# Designing a minibinder for an LprI family lysozyme inhibitor

The target was a lysozyme inhibitor LprI family protein from Wielerella bovis.

Target sequence: MQKIPLILFCLYSSAFATGSPEWQYNPCSHLEVGFEFGQCIDKYHAQSEKKLNDTFQRMLNIIGKDDPNGQKHWWQSQKMWRNWVNYECQPNDPHHNSSYVPVMIKMCQANKMQLRERHLWHIFTLKK

Starting binder: DDEEEAASDSPEAALRALRRLLARSRSRTLRSFLRAAMDILEEKFDEEGLDEATPETVGQVLNALQFFILMNGSAPAPLRRFMRALRRRL

Folding the sequences together gives this model.
């Protein structure tokens, strides 16, 4: 039974919580904001979610054979992360009700899914 | 309708347009996006210039401006021109 590096999940949550100017690329940057952009963001969101779920499942499969408590821990971590994303990507401004807000929420969520997937992938590759 | 004031696709024209919007905005969230977009433009323009901007920088600026437009519902003409210039560099 190998020790999972406990070091360190703590560091990463803080720096990305806000609308930082250093936002990630999205594959829709070449489009003007509009209908086609919204369709592109829908696809980006769906692809990002699938990629994250696939990587998370792969991580659980490796952990679960030898460490059911670790599997439970990471499952709970992912649930808490998802809840945080849902909260953080909601606009909290009653003065703005643009018809594009749903697109903005999906873009926010997709960008955070990409970051989470990279983080999980890094952990996974360390364990091979 | 478009005054061809500087008919410019420059970061300066975009910044002036954003400053005018910031001065009129009451929305706390919109003001935050405007400030973030303006800060990126000021930093990257002063240091790199548009011609020297990396694809990464162009993408980051476009991403921030896209969030602003999604919240605001529209963009002033100088900002649209600047964003077209940025997209041409991708």
């Amino acid at each position: 039974m190998q020790k999972i590096p406990l070091i360190l999940f703590c560091l990463y949550s803080s720096a990305f919580a806000t609308g930082s100017p250093e936002w990630q690329y999205n594959p829709c940057s070449h489009l003007e904001v509009g209908f086609e952009f919204g369709q592109c963001i829908d696809k980006y969101h769906a692809q990002s979610e699938k990629k994250l779920n696939d990587t998370f499942q792969r991580m659980l499969n490796i952990i679960g054979k030898d460490d059911p408590n670790g599997q439970k821990h990471w499952w709970q971590s992912q649930k808490m992360w998802r809840n945080w994303v849902n909260y953080e990507c909601q606009p909290n401004d009653p003065h703005h009700n643009s018809s594009y807000v749903p697109v903005m929420i999906k873009m926010c969520q997709a960008n955070k899914m990409q970051l989470r997937e990279r983080h999980l992938w890094h952990i996974f590759t360390l364990k091979k | 309708d478009d005054e061809e004031e500087a008919a410019s696709d420059s970061p300066e024209a975009a910044l002036r347009a954003l400053r005018r919007l910031l001065a009129r905005s009451r929305s706390r969230t919109l003001r935050s996006f405007l400030r973030a977009a303006m800060d990126i433009l000021e930093e990257k323009f002063d240091e790199e210039g548009l011609d020297e901007a990396t694809p990464e920088t162009v993408g980051q600026v476009l991403n921030a401006l896209q969030f602003f437009i999604l919240m605001n519902g529209s963009a002033p003409a100088p900002l649209r021109r600047f964003m077209r210039a940025l997209r041409r560099r991708l």

All structures and outcomes here are model predictions, and none was tested by experiment.

## 1. S27Y, T29N and R87H

With S27Y, T29N and R87H in the binder, predicted binding was weaker than for the starting design, which served as the reference. S27 had hydrogen-bonded to target D93, with T29 resting against the same residue, while R87 formed a salt bridge with target E32. The variant could not be placed reliably on the target, so its own contacts were unknown.

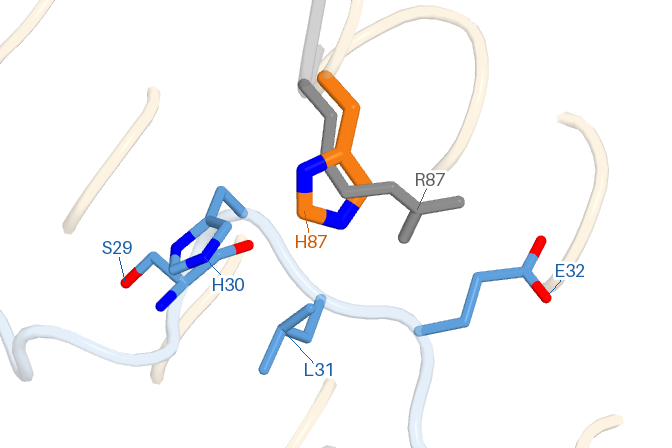
R87H overlaid on the reference pose near target H30 and E32, with the old side chain gray, the new one orange and target residues blue. Throughout, dashed lines are the polar contacts of just the one model drawn; the discussion ignores those that don't recur across predictions.

## 2. M71T and R87G

The pair M71T and R87G came out behind in the prediction. M71 had lain against target H96 and M104, which a short, polar threonine may not reach. Glycine also removed the arginine side chain and generally weakens helices. No reliable pose emerged, and either change could have been responsible.

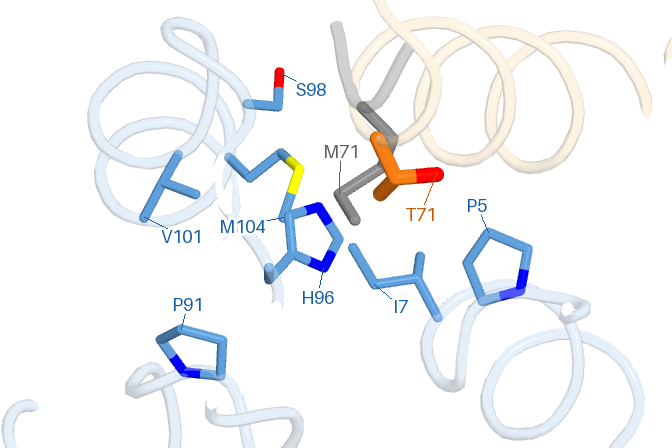
M71T with target P91, H96 and M104.

## 3. N63Q

N63Q alone gave a poorer predicted binder. The asparagine, on binder helix 4, had touched target W23 and hydrogen-bonded to target N26. Glutamine carries the same amide one carbon farther out, so this site probably depends on reach as well as polarity, although the new pose was too uncertain to confirm it.

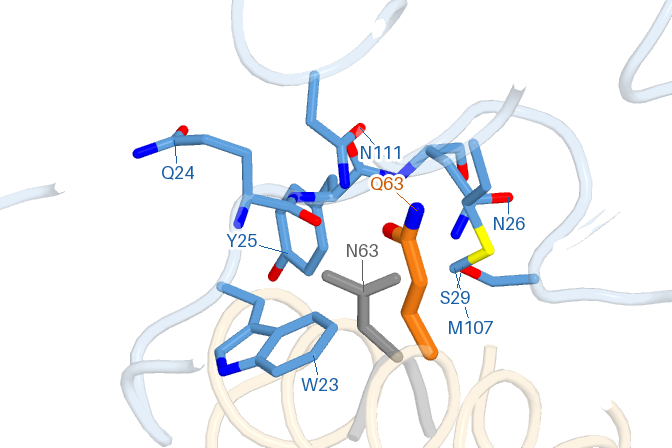
N63Q overlaid on the reference pose near target W23 and N26.

## 4. L30M and L70N

Together, L30M and L70N were predicted to destabilize the complex. Binder L30 had only grazed target H96, whereas L70 sat among target V33, F37, Y100, V103 and M104. A polar amide suits such nonpolar surroundings poorly, making L70N the likelier cause, though this step could not separate the changes or locate the binder with confidence.

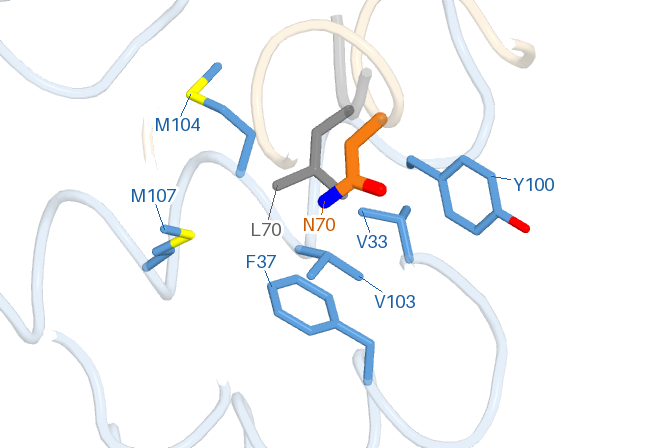
L70N overlaid on the reference pose among target V33, F37, Y100, V103 and M104.

## 5. L90Q

L90Q weakened predicted binding. The binder's last residue had leaned on target S29 and H30. The variant's placement was uncertain, but the outcome suggested that nonpolar contact was useful even at the chain end.

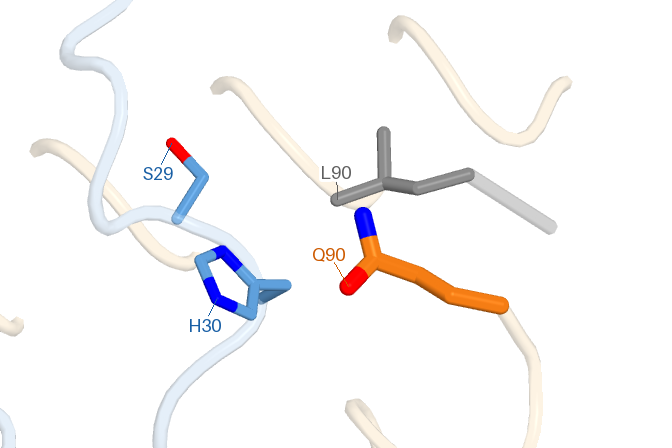
L90Q overlaid on the reference pose beside target S29 and H30.

## 6. L62T, N63W and R87F

The variant with L62T, N63W and R87F fell behind the reference in the prediction. Threonine shortened the side chain that had met target S29, tryptophan replaced the amide bonded to target N26, and phenylalanine could not pair with the charge of target E32. Without a dependable pose, none could be singled out.

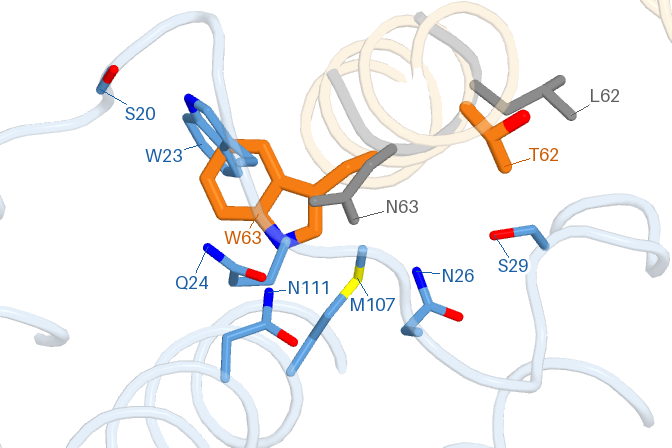
N63W and L62T overlaid on the reference pose near target W23, N26 and S29.

## 7. Q60A and L70Y

Predicted binding was weaker with Q60A and L70Y. Q60 had merely brushed target W23. Tyrosine put a rigid ring and a hydroxyl in place of the leucine lying against target V33 and V103, and may have fitted poorly in shape or polarity. The variant had no well-defined pose in which to check this.

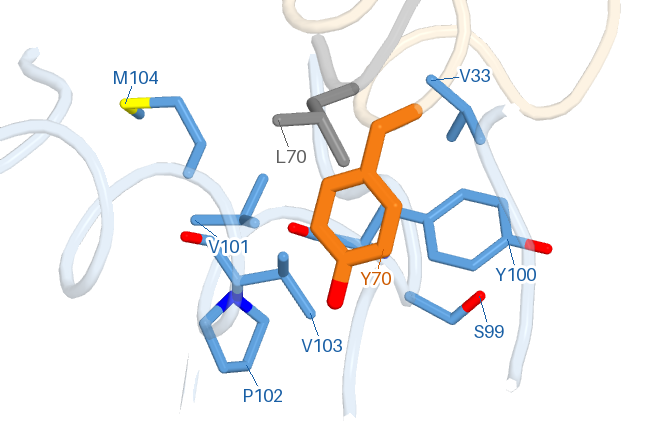
L70Y overlaid on the reference pose near target V33, Y100, V103 and M104.

## 8. P55L, N63L and F67W

Combining P55L, N63L and F67W produced a poorer predicted binder, again without a clear pose. P55 had made no lasting target contact. Leucine at 63 could not supply the side-chain hydrogen bond to target N26, and tryptophan may have crowded the space F67 occupied against target W23, M104, M107 and C108.

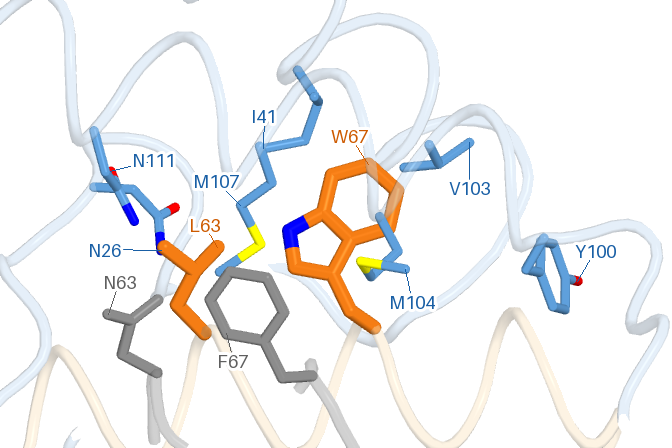
F67W and N63L overlaid on the reference pose near target N26, M104 and M107.

## 9. L70N

On its own, L70N was predicted to destabilize the complex, so the loss in step 4 did not require L30M. No pose was trustworthy, but the likely explanation was that asparagine gave up leucine's hydrophobic contact with target V33, F37 and V103 while bringing an amide that is costly to bury.

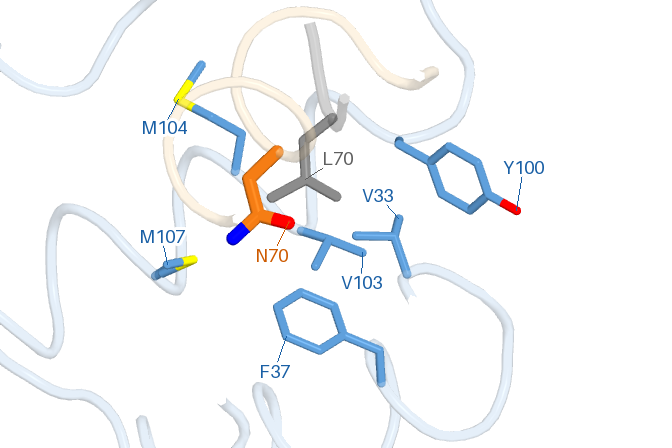
L70N overlaid on the reference pose among target V33, F37, V103 and M104.

## 10. G59L, M71K and R87I

G59L, M71K and R87I together came out behind in the prediction. G59 had been just within reach of target Y25 and S29, where leucine may have been too bulky. Lysine put a charge at the position facing target M104, and isoleucine removed the charge facing target E32. The uncertain pose left these explanations open.

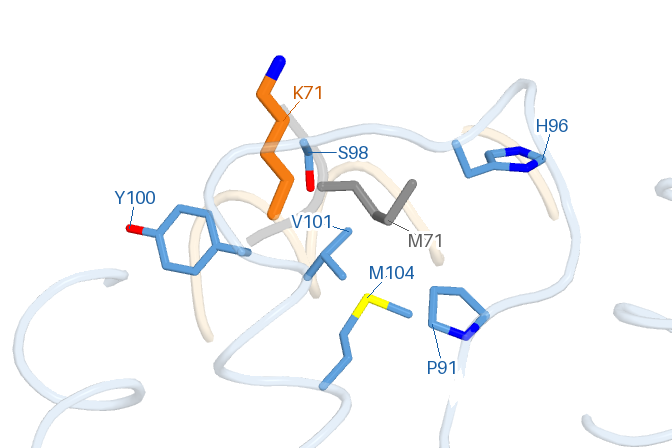
M71K with target P91, H96 and M104.

## 11. F67W, G73S and R87Y

With F67W, G73S and R87Y, predicted binding was weaker and the binder's position unresolved. G73 had lightly touched target S98 and Y100, and R87 had lain along target H30 and E32. A second loss involving F67W was consistent with limited room near target M107, but other changes accompanied it both times.

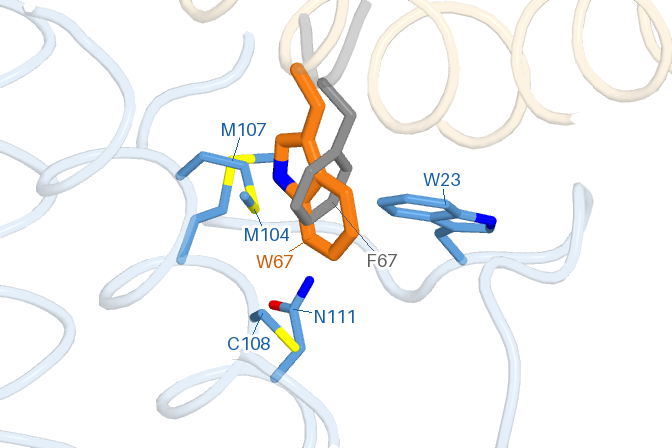
F67W overlaid on the reference pose near target W23, M104, M107 and C108.

## 12. S27K, E56K and L70Q

The changes S27K, E56K and L70Q made a poorer predicted binder, with no convincing pose. E56 had no persistent target contact, and lysine at 27 replaced the short hydroxyl side chain bonded to target D93. Glutamine again brought an amide to the nonpolar site around target F37, plausibly repeating the problem of L70N.

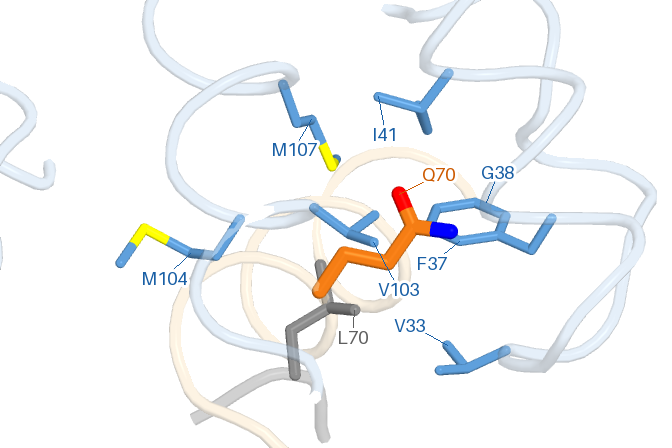
L70Q overlaid on the reference pose near target V33, F37, V103 and M104.

## 13. Q66V

Q66V was predicted to destabilize the complex. Q66 had hydrogen-bonded to the backbone of target S29 and L31 while resting against target V33 and F37. Valine is shorter and its side chain cannot form hydrogen bonds, which probably explains the loss, although the variant could not be positioned reliably.

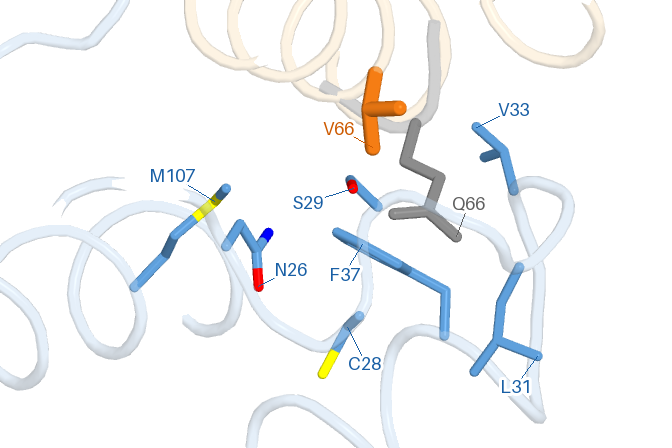
Q66V overlaid on the reference pose near target S29, L31, V33 and F37.

## 14. M38I and M71F

M38I with M71F came out far ahead in the prediction and became the new reference. Position 38 had no regular target contact before or after. F71 kept methionine's contact with target M104 and met target P91 and D93 in place of H96, while binder F33 also reached M104.

A broad nonpolar ring may suit this surface better than methionine, threonine or lysine, though I38 could have helped through the binder's fold. The salt bridge between binder R87 and target E32 disappeared, so it was not essential for a favorable prediction.

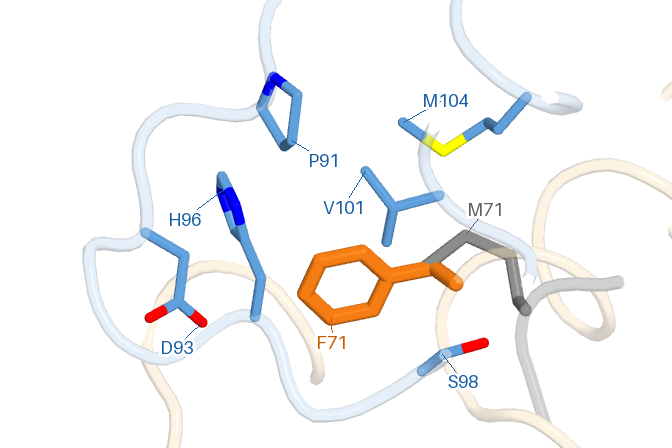
M71F with target P91, D93, H96 and M104.

## 15. L50I, G59A and F67M

Adding L50I, G59A and F67M strengthened predicted binding, and all three were carried into the next reference. Position 50 still made no stable target contact, and A59 grazed target S29 instead of Y25. M67 retained phenylalanine's contact with target M107 but not those with M104 and C108.

The pose shifted, and binder F71 left target P91. Binder N63 gained a hydrogen bond to the backbone of target N26, and Q66 exchanged its bond to the target backbone at S29 for bonds at C28 and L31. Flexible methionine may have let helix 4 settle, or alanine may have steadied it without leucine's bulk.

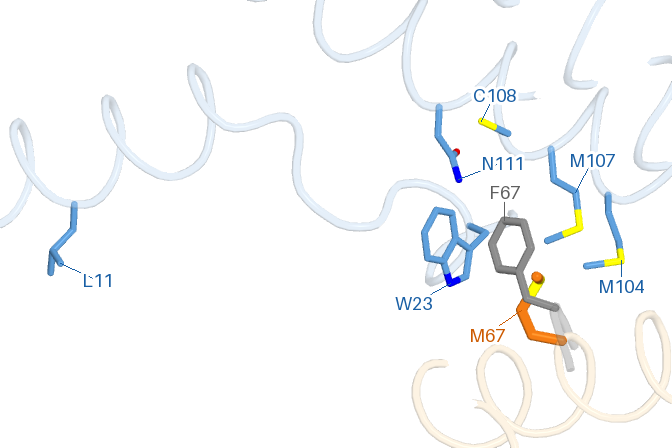
F67M with target W23, M104, M107 and C108.

## 16. G73A

G73A gave a better predicted binder and was kept. Like glycine, this loop alanine only skimmed target S98 and Y100, so local contacts did not explain the gain. The pose moved again, bringing binder F33 and A36 against target W23 and binder A59 against target T18. Alanine may have restricted the loop in a way that favored this arrangement.

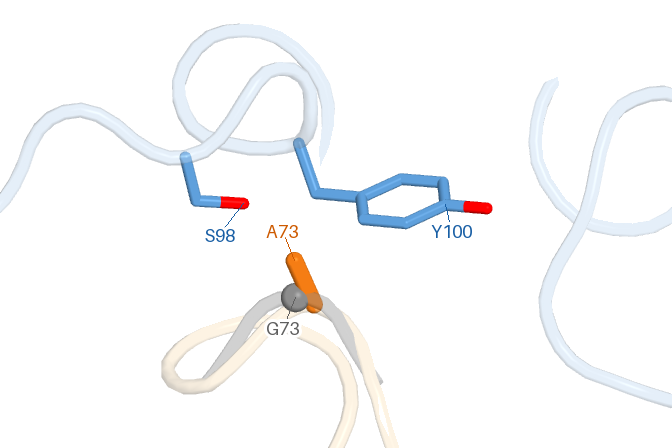
G73A beside target S98 and Y100.

## The final design and what the target favors

The best design carried M38I, L50I, G59A, F67M, M71F and G73A. It came out far ahead of the start in the prediction, with a confidently modelled interface.

Final binder: DDEEEAASDSPEAALRALRRLLARSRSRTLRSFLRAAIDILEEKFDEEGIDEATPETVAQVLNALQMFILFNASAPAPLRRFMRALRRRL

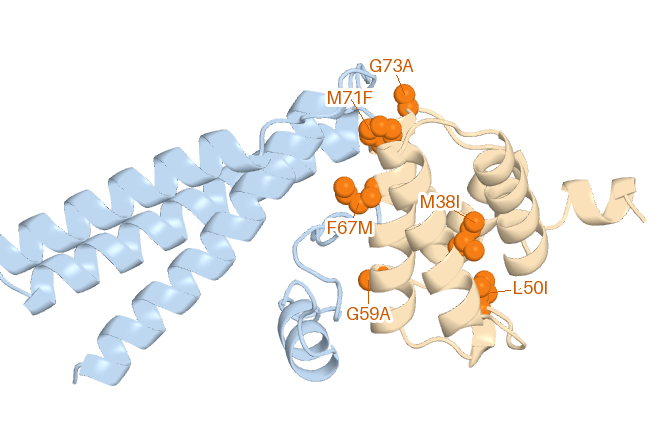
The final complex, with the target pale blue, the binder pale orange and side chains differing from the start as orange spheres.

The predictions favor an interface built on binder helix 4. Position 70 called for leucine in the hydrophobic patch of target V33, F37, Y100, V103, M104 and M107. Beside it, Q66 bonded to target N26 and the backbone of C28 and L31, and N63 to target S20 and the N26 backbone. Single changes supported keeping all three, along with L90 against target S29 and H30.

Alanine was favored over glycine at 73. Evidence from combined changes also pointed to alanine at 59, methionine at 67 near target Q24 and M107, and phenylalanine at 71, which ended against target H96. At the edges, binder S27 and T29 hydrogen-bonded to target D93, and binder F33 and A36 covered target W23.

The predictions argue most directly against asparagine at 70, a longer amide at 63, valine at 66 and glutamine at 90. More tentatively, they disfavor tyrosine or glutamine at 70, leucine at 59, tryptophan at 67, polar or charged residues at 71 and replacements for R87, all of which were tried only alongside other changes.